Scientist: The target is a DinB-like domain-containing protein from Paenibacillus. Its site combines helices and loops, with aromatic side chains and histidines among polar and charged residues. The binder is a 65-residue minibinder.

Target sequence: MNDMPEKLAPMCELIDEVKALADIPEDQWTGAIAEGKWSPQEIIGHMMLWDKHFLEHAIRPMAAKEPMDMPKVELDEFNRKAAAYARSQGRQELIDQTVHWREQIIGELKRIPEEEYATEYSTGSGKLSVDEYLADFYWHDRHHMNQIHHYIANGHK

Starting binder sequence: GYESPNVRVEEEYDEDGEVKLNHVYWKDKKGEDRSAVLDQDDPSAINAIIMLRIFGSEVEKELFQ

How do the two meet?

Colleague: All the structures and binding effects here are computed predictions, not measurements. The binder's first helix lays I46, I49, I50, M51 and I54 against a target surface that includes W50, F54, W139 and H140, while binder R53 forms salt bridges with target E132 and D136. Each mutant is made from and compared with the template, meaning the best design so far.

Scientist: What does S44R/N47P do to the starting binder?

Colleague: Computed binding goes down sharply. Originally, binder S44 hydrogen-bonds to target D76 and N79, and binder N47 to target W50 and N79. The mutant has no reliable bound structure. Proline cannot make asparagine's side-chain bonds and may strain the helix, but this pair doesn't separate the two effects.

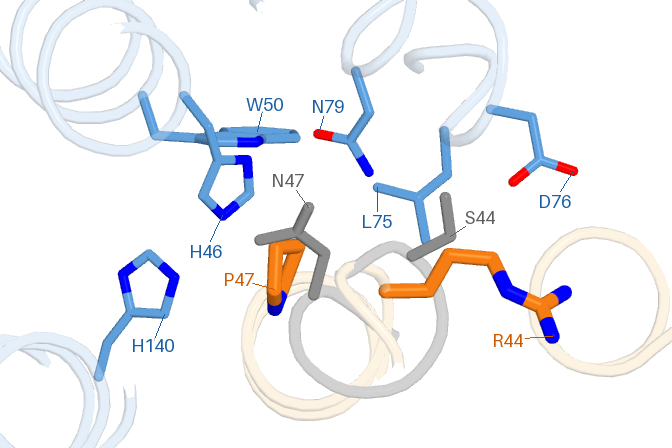
S44R/N47P near target W50, D76 and N79, with old side chains gray, new ones orange and target residues blue. Each close-up shows one of several predicted models, with close polar atoms joined by dashes; the description keeps to bonds found in a majority of the models.

Scientist: And A48K, in the first helix?

Colleague: Computed binding goes up, so this becomes the template. Alanine only grazes target L75, whereas lysine rests against it, probably using the hydrocarbon part of its long side chain. Elsewhere, binder V9 gains contact with target W139, although binder D39 loses its salt bridge to target K37.

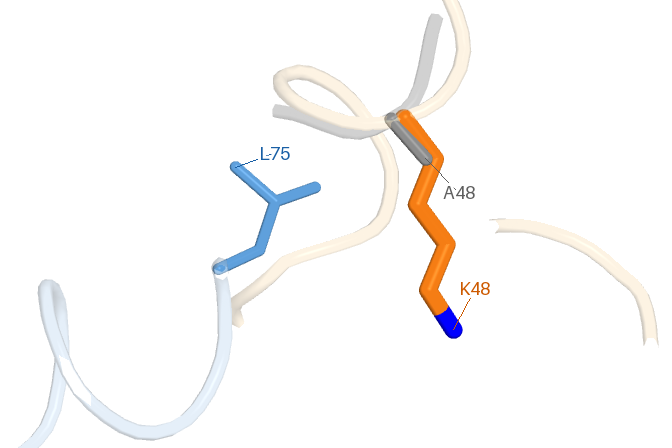
A48K beside target L75.

Scientist: What about S35K, on the third strand?

Colleague: It leaves computed binding about the same, and the template stays. Neither serine nor lysine keeps any lasting contact with the target, so the added charge presumably has no partner.

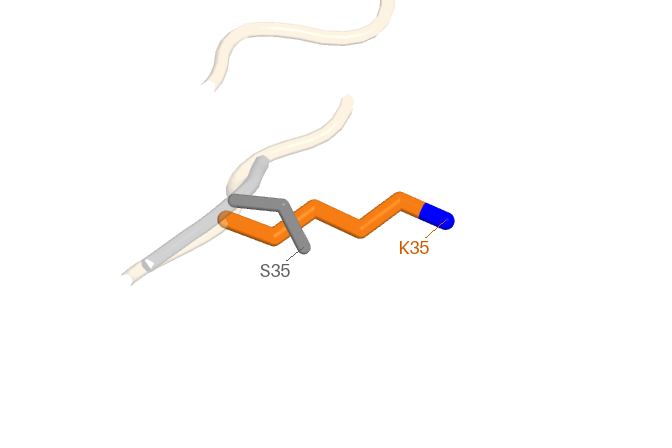
S35K, with no target residue close enough to show.

Scientist: How does the loop mutation E18M fare?

Colleague: It sends computed binding up and is carried forward. Glutamate touches only target H150, while methionine lies along N146, Q147 and H150. A flexible, uncharged side chain seems to fit this stretch of target helix better; even polar residues offer surfaces to lean on.

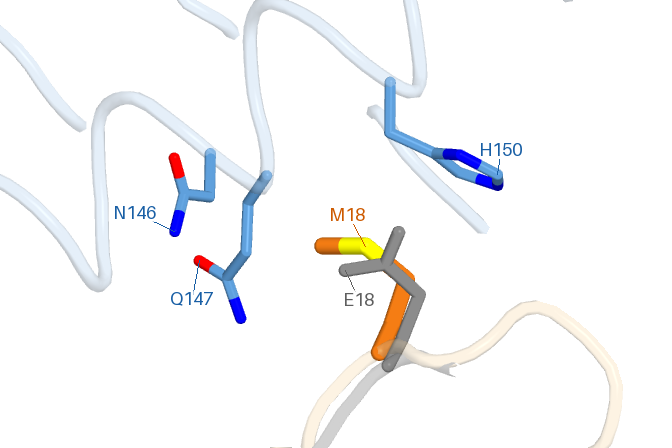
E18M beside target N146, Q147 and H150.

Scientist: Suppose we make I54D/E58N, one mutation in each of two helices.

Colleague: Computed binding goes far down, with no dependable placement of the binder. In the template, I54 nestles against target F54 and L128 and shares a backbone hydrogen bond with K127, while binder E58 only brushes the target. Putting a charge in that hydrophobic patch is the likelier cause, though neither mutation appears alone.

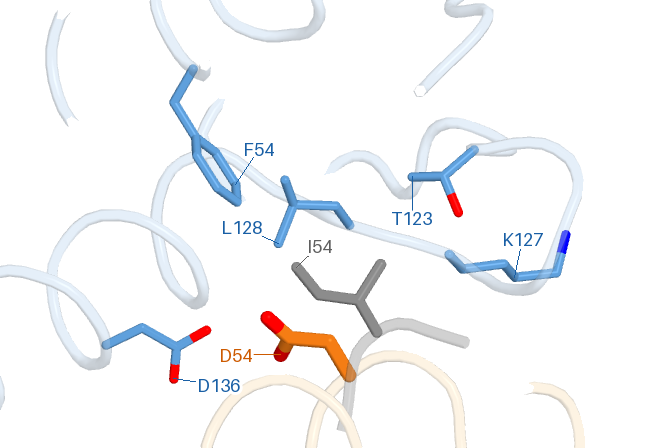
I54D among target F54, K127 and L128.

Scientist: What happens with Q40A, in the loop before the first helix?

Colleague: Up goes computed binding, and A40 joins the template. Glutamine touches and hydrogen-bonds to target H143. With alanine, the backbone bonds to target H143 and Q147, and binder D41 also gains a bond to Q147. The smaller side chain may let the loop settle against the target helix.

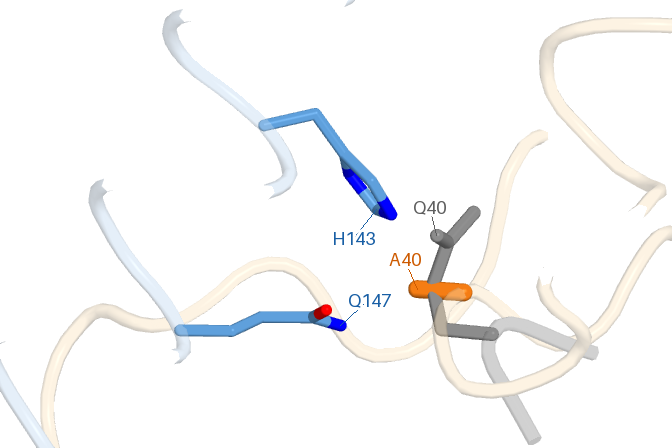
Q40A beside target H143 and Q147.

Scientist: Does F55W, in the first helix, change anything?

Colleague: Computed binding holds about level. Phenylalanine rests on target S125; tryptophan also reaches M70 and G126 and hydrogen-bonds to T123. Those extra contacts bring no clear predicted benefit, so the template keeps F55.

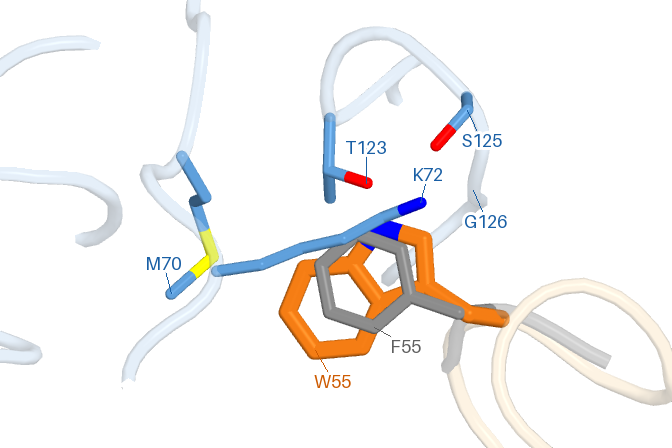
F55W near target M70, T123, S125 and G126.

Scientist: And F55Y?

Colleague: Again, computed binding hardly moves, and F55 stays. Tyrosine keeps the contact with target S125 and adds K72 and G126. These target loops appear to accommodate all three aromatic rings without much preference.

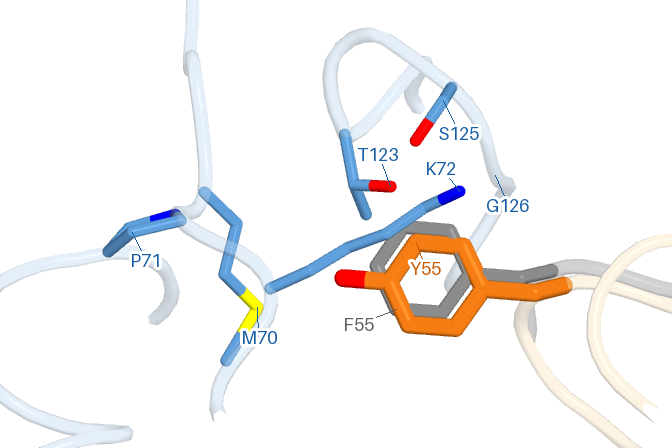
F55Y near target K72, S125 and G126.

Scientist: What does S44R do by itself?

Colleague: It takes computed binding down, so serine stays. Arginine makes a salt bridge with target D76, but gives up serine's hydrogen bond to N79, and binder N47 loses its bond to target W50. The bulky replacement in this loop may disturb the neighboring polar contacts by more than the salt bridge repays.

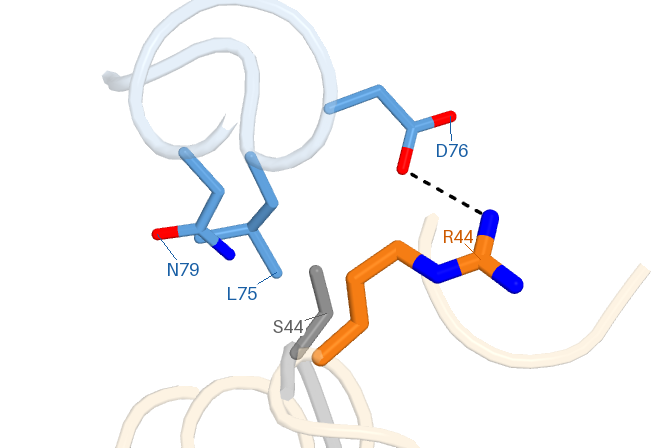
S44R beside target L75, D76 and N79.

Scientist: And in the combination M18K/S44R?

Colleague: Computed binding goes down a long way, and no trustworthy complex emerges. The pair replaces both the methionine lying along target N146, Q147 and H150 and the serine bonded to target D76 and N79. Since the drop exceeds that of S44R alone, M18K probably adds harm, at least in this combination.

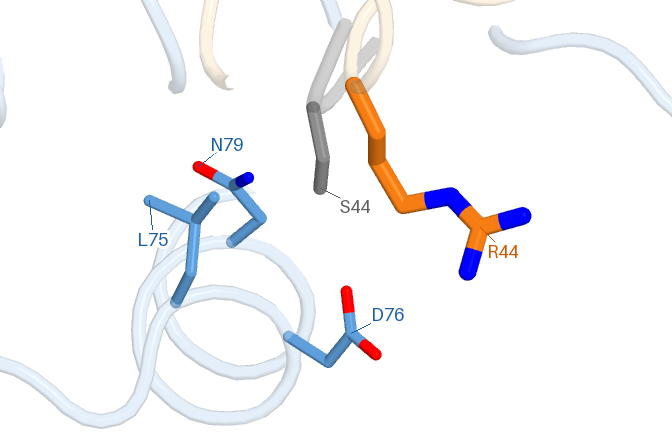
S44R in the M18K/S44R mutant, near target L75, D76 and N79.

Scientist: How about S44K/N47M?

Colleague: There is no real change in computed binding, so the template stands. Lysine trades serine's hydrogen bonds for a salt bridge with target D76 and contact with L75. Methionine trades asparagine's bonds to target W50 and N79 for packing against W50 and H140. Both exchanges could be neutral, or one could offset the other.

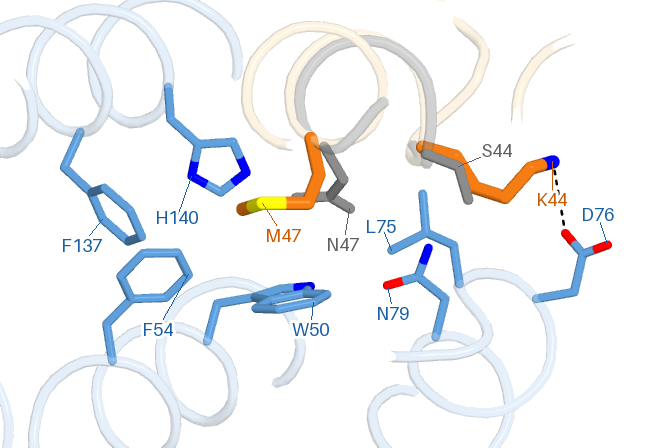
S44K/N47M near target W50, L75, D76 and H140.

Scientist: What comes of E11M/M18G?

Colleague: Computed binding goes down steeply. On the binder's first strand, M11 still touches target W139 but lacks glutamate's hydrogen bond to it. G18, having no side chain, gives up target N146, Q147 and H150. Binder A40 also loses its backbone bonds to target H143 and Q147. Losing hold of that helix plausibly matters, though the blame cannot be divided between the mutations.

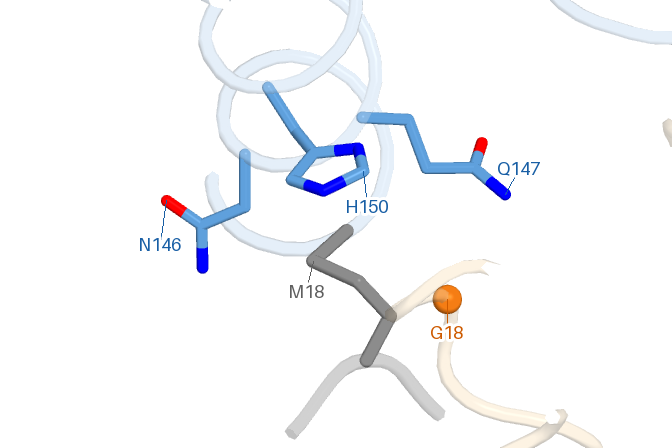
M18G near target N146, Q147 and H150.

Scientist: What about N22Y/N47M?

Colleague: With this pair computed binding goes up, and both enter the template. On the second strand, N22 scarcely reaches target W139, whereas tyrosine lies against W139 and H143 and hydrogen-bonds to H143. Binder M47 replaces asparagine's hydrogen bonds with packing among target W50, F137 and H140. Covering these rings seems to outweigh the lost polar contacts, which include binder E11's bond to target W139. Neither mutation can take the credit alone.

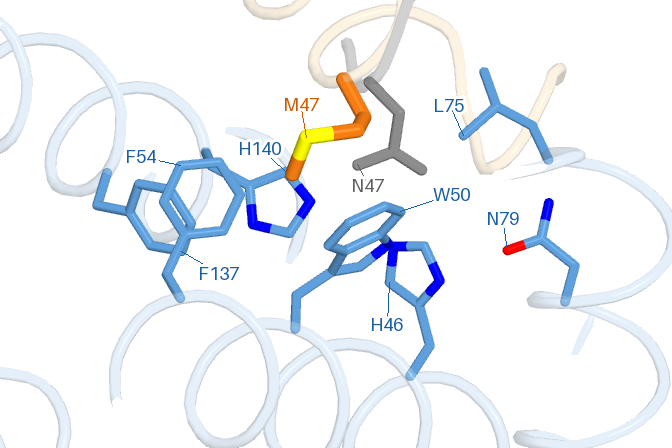
N47M among target W50, F137 and H140.

Scientist: Where does I49M, in the first helix, leave us?

Colleague: With computed binding essentially unchanged, and I49 retained. Either side chain leans on target W139, suggesting that both provide enough nonpolar surface for its ring. Binder E58 loses a hydrogen bond to target S125 at no evident cost.

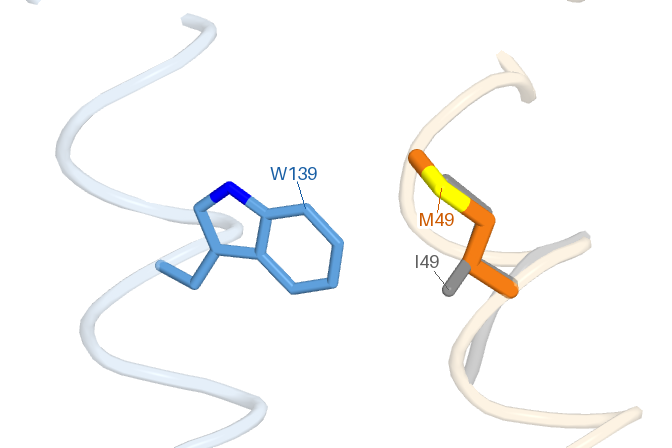
I49M beside target W139.

Scientist: And A40S?

Colleague: Computed binding stays about where it is, as does the template. Both residues bond to target Q147 through the backbone, which may be why one small side chain serves as well as the other.

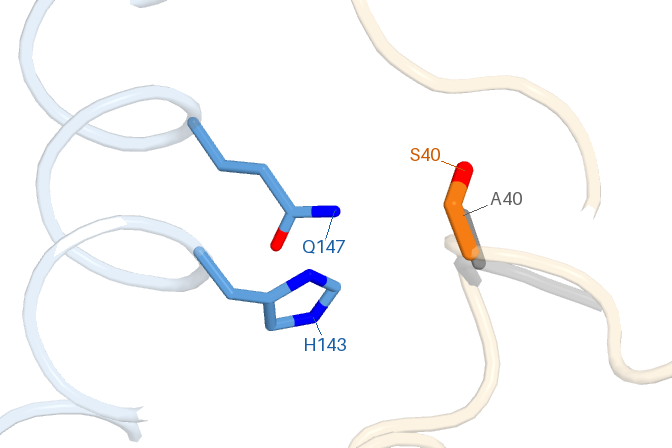
A40S beside target H143 and Q147.

Scientist: What is the effect of M47S?

Colleague: Computed binding goes down, so methionine stays. Serine touches and hydrogen-bonds to target W50 but falls short of F137 and H140. Binder Y2 also loses its bond to target D136 and its contact with W139. In this template, filling the space among the rings appears worth more than one hydrogen bond.

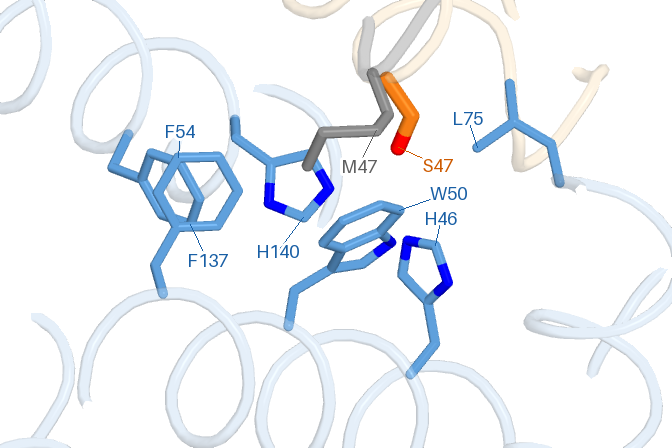
M47S near target W50, F137 and H140.

Scientist: How does the loop mutation D41L turn out?

Colleague: It drives computed binding far down, and the binder shifts on the target. Aspartate sits against target K37, whereas leucine moves to H143, touching it and bonding through the backbone. Some new contacts form, but binder V9 and D16 leave target W139 and H150, respectively. A hydrophobic residue here may favor a placement that suits the rest of the interface poorly.

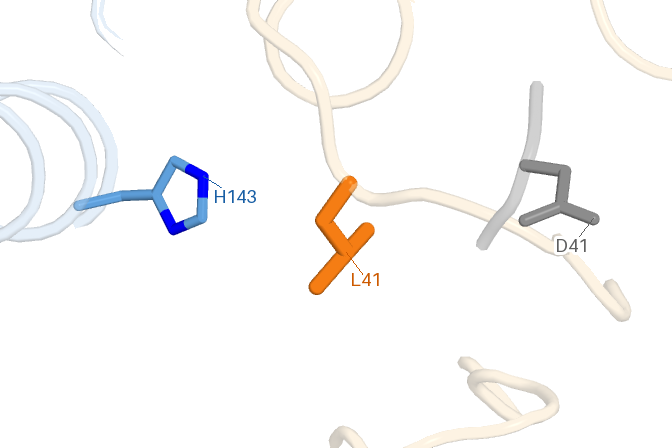
D41L near target H143, with the old binder laid onto the new pose.

Scientist: And D41E?

Colleague: Computed binding is much the same, and D41 remains. Glutamate keeps the contact with target K37, consistent with either acidic side chain suiting that lysine's neighborhood.

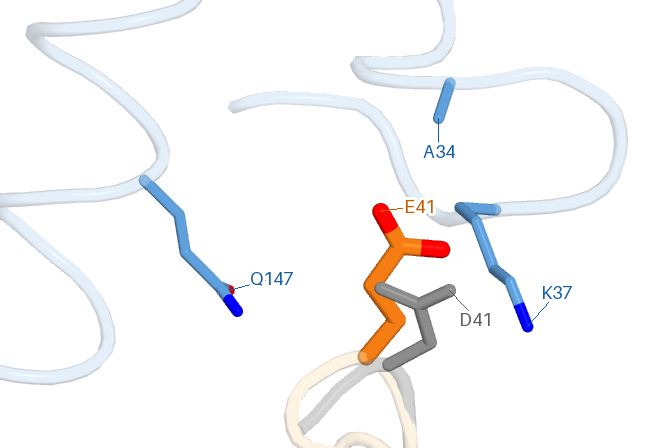
D41E near target A34, K37 and Q147.

Scientist: Which design comes out best overall?

Colleague: The one carrying E18M/N22Y/Q40A/N47M/A48K. Its computed binding is far above the start's, and its interface is predicted with confidence.

Final binder sequence: GYESPNVRVEEEYDEDGMVKLYHVYWKDKKGEDRSAVLDADDPSAIMKIIMLRIFGSEVEKELFQ

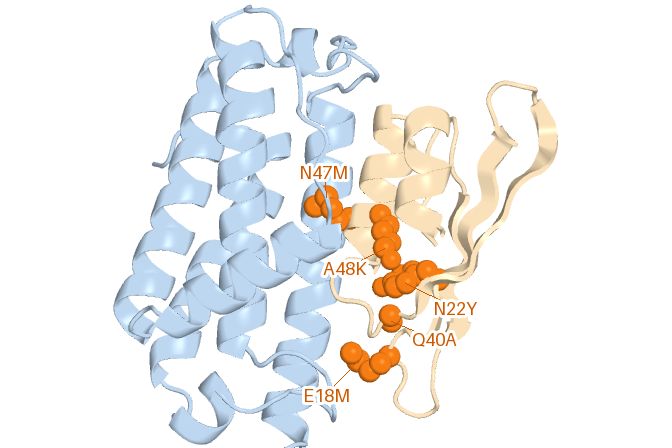
The final complex, with the target pale blue, the binder pale orange and side chains that differ from the start as orange spheres.

Scientist: So what does this target want from a binder?

Colleague: The predictions favor a largely hydrophobic helix covering the target's rings. Binder I46 and I49 meet target W139, binder M47 reaches target W50, F137 and H140, and binder M51 and I54 meet target F54. Alongside them, binder K48 lies on target L75 and binder R53 pairs with target E132 and D136.

Beyond that helix, they favor methionine at binder position 18, against target N146, Q147 and H150, and, together with M47, tyrosine at 22, against target W139 and H143. The loop before the helix does well with a small residue at 40, an acidic one at 41 and serine at 44. There is latitude at 55 among aromatic rings, and at 49 between isoleucine and methionine.

They disfavor leucine at 41, arginine at 44 and serine at 47. Proline at 47, aspartate at 54, and glycine or lysine at 18 also look worth avoiding, though that evidence comes only from double mutants. An added contact or salt bridge is not enough to raise computed binding, so judge each one by what happens to the rest of the interface.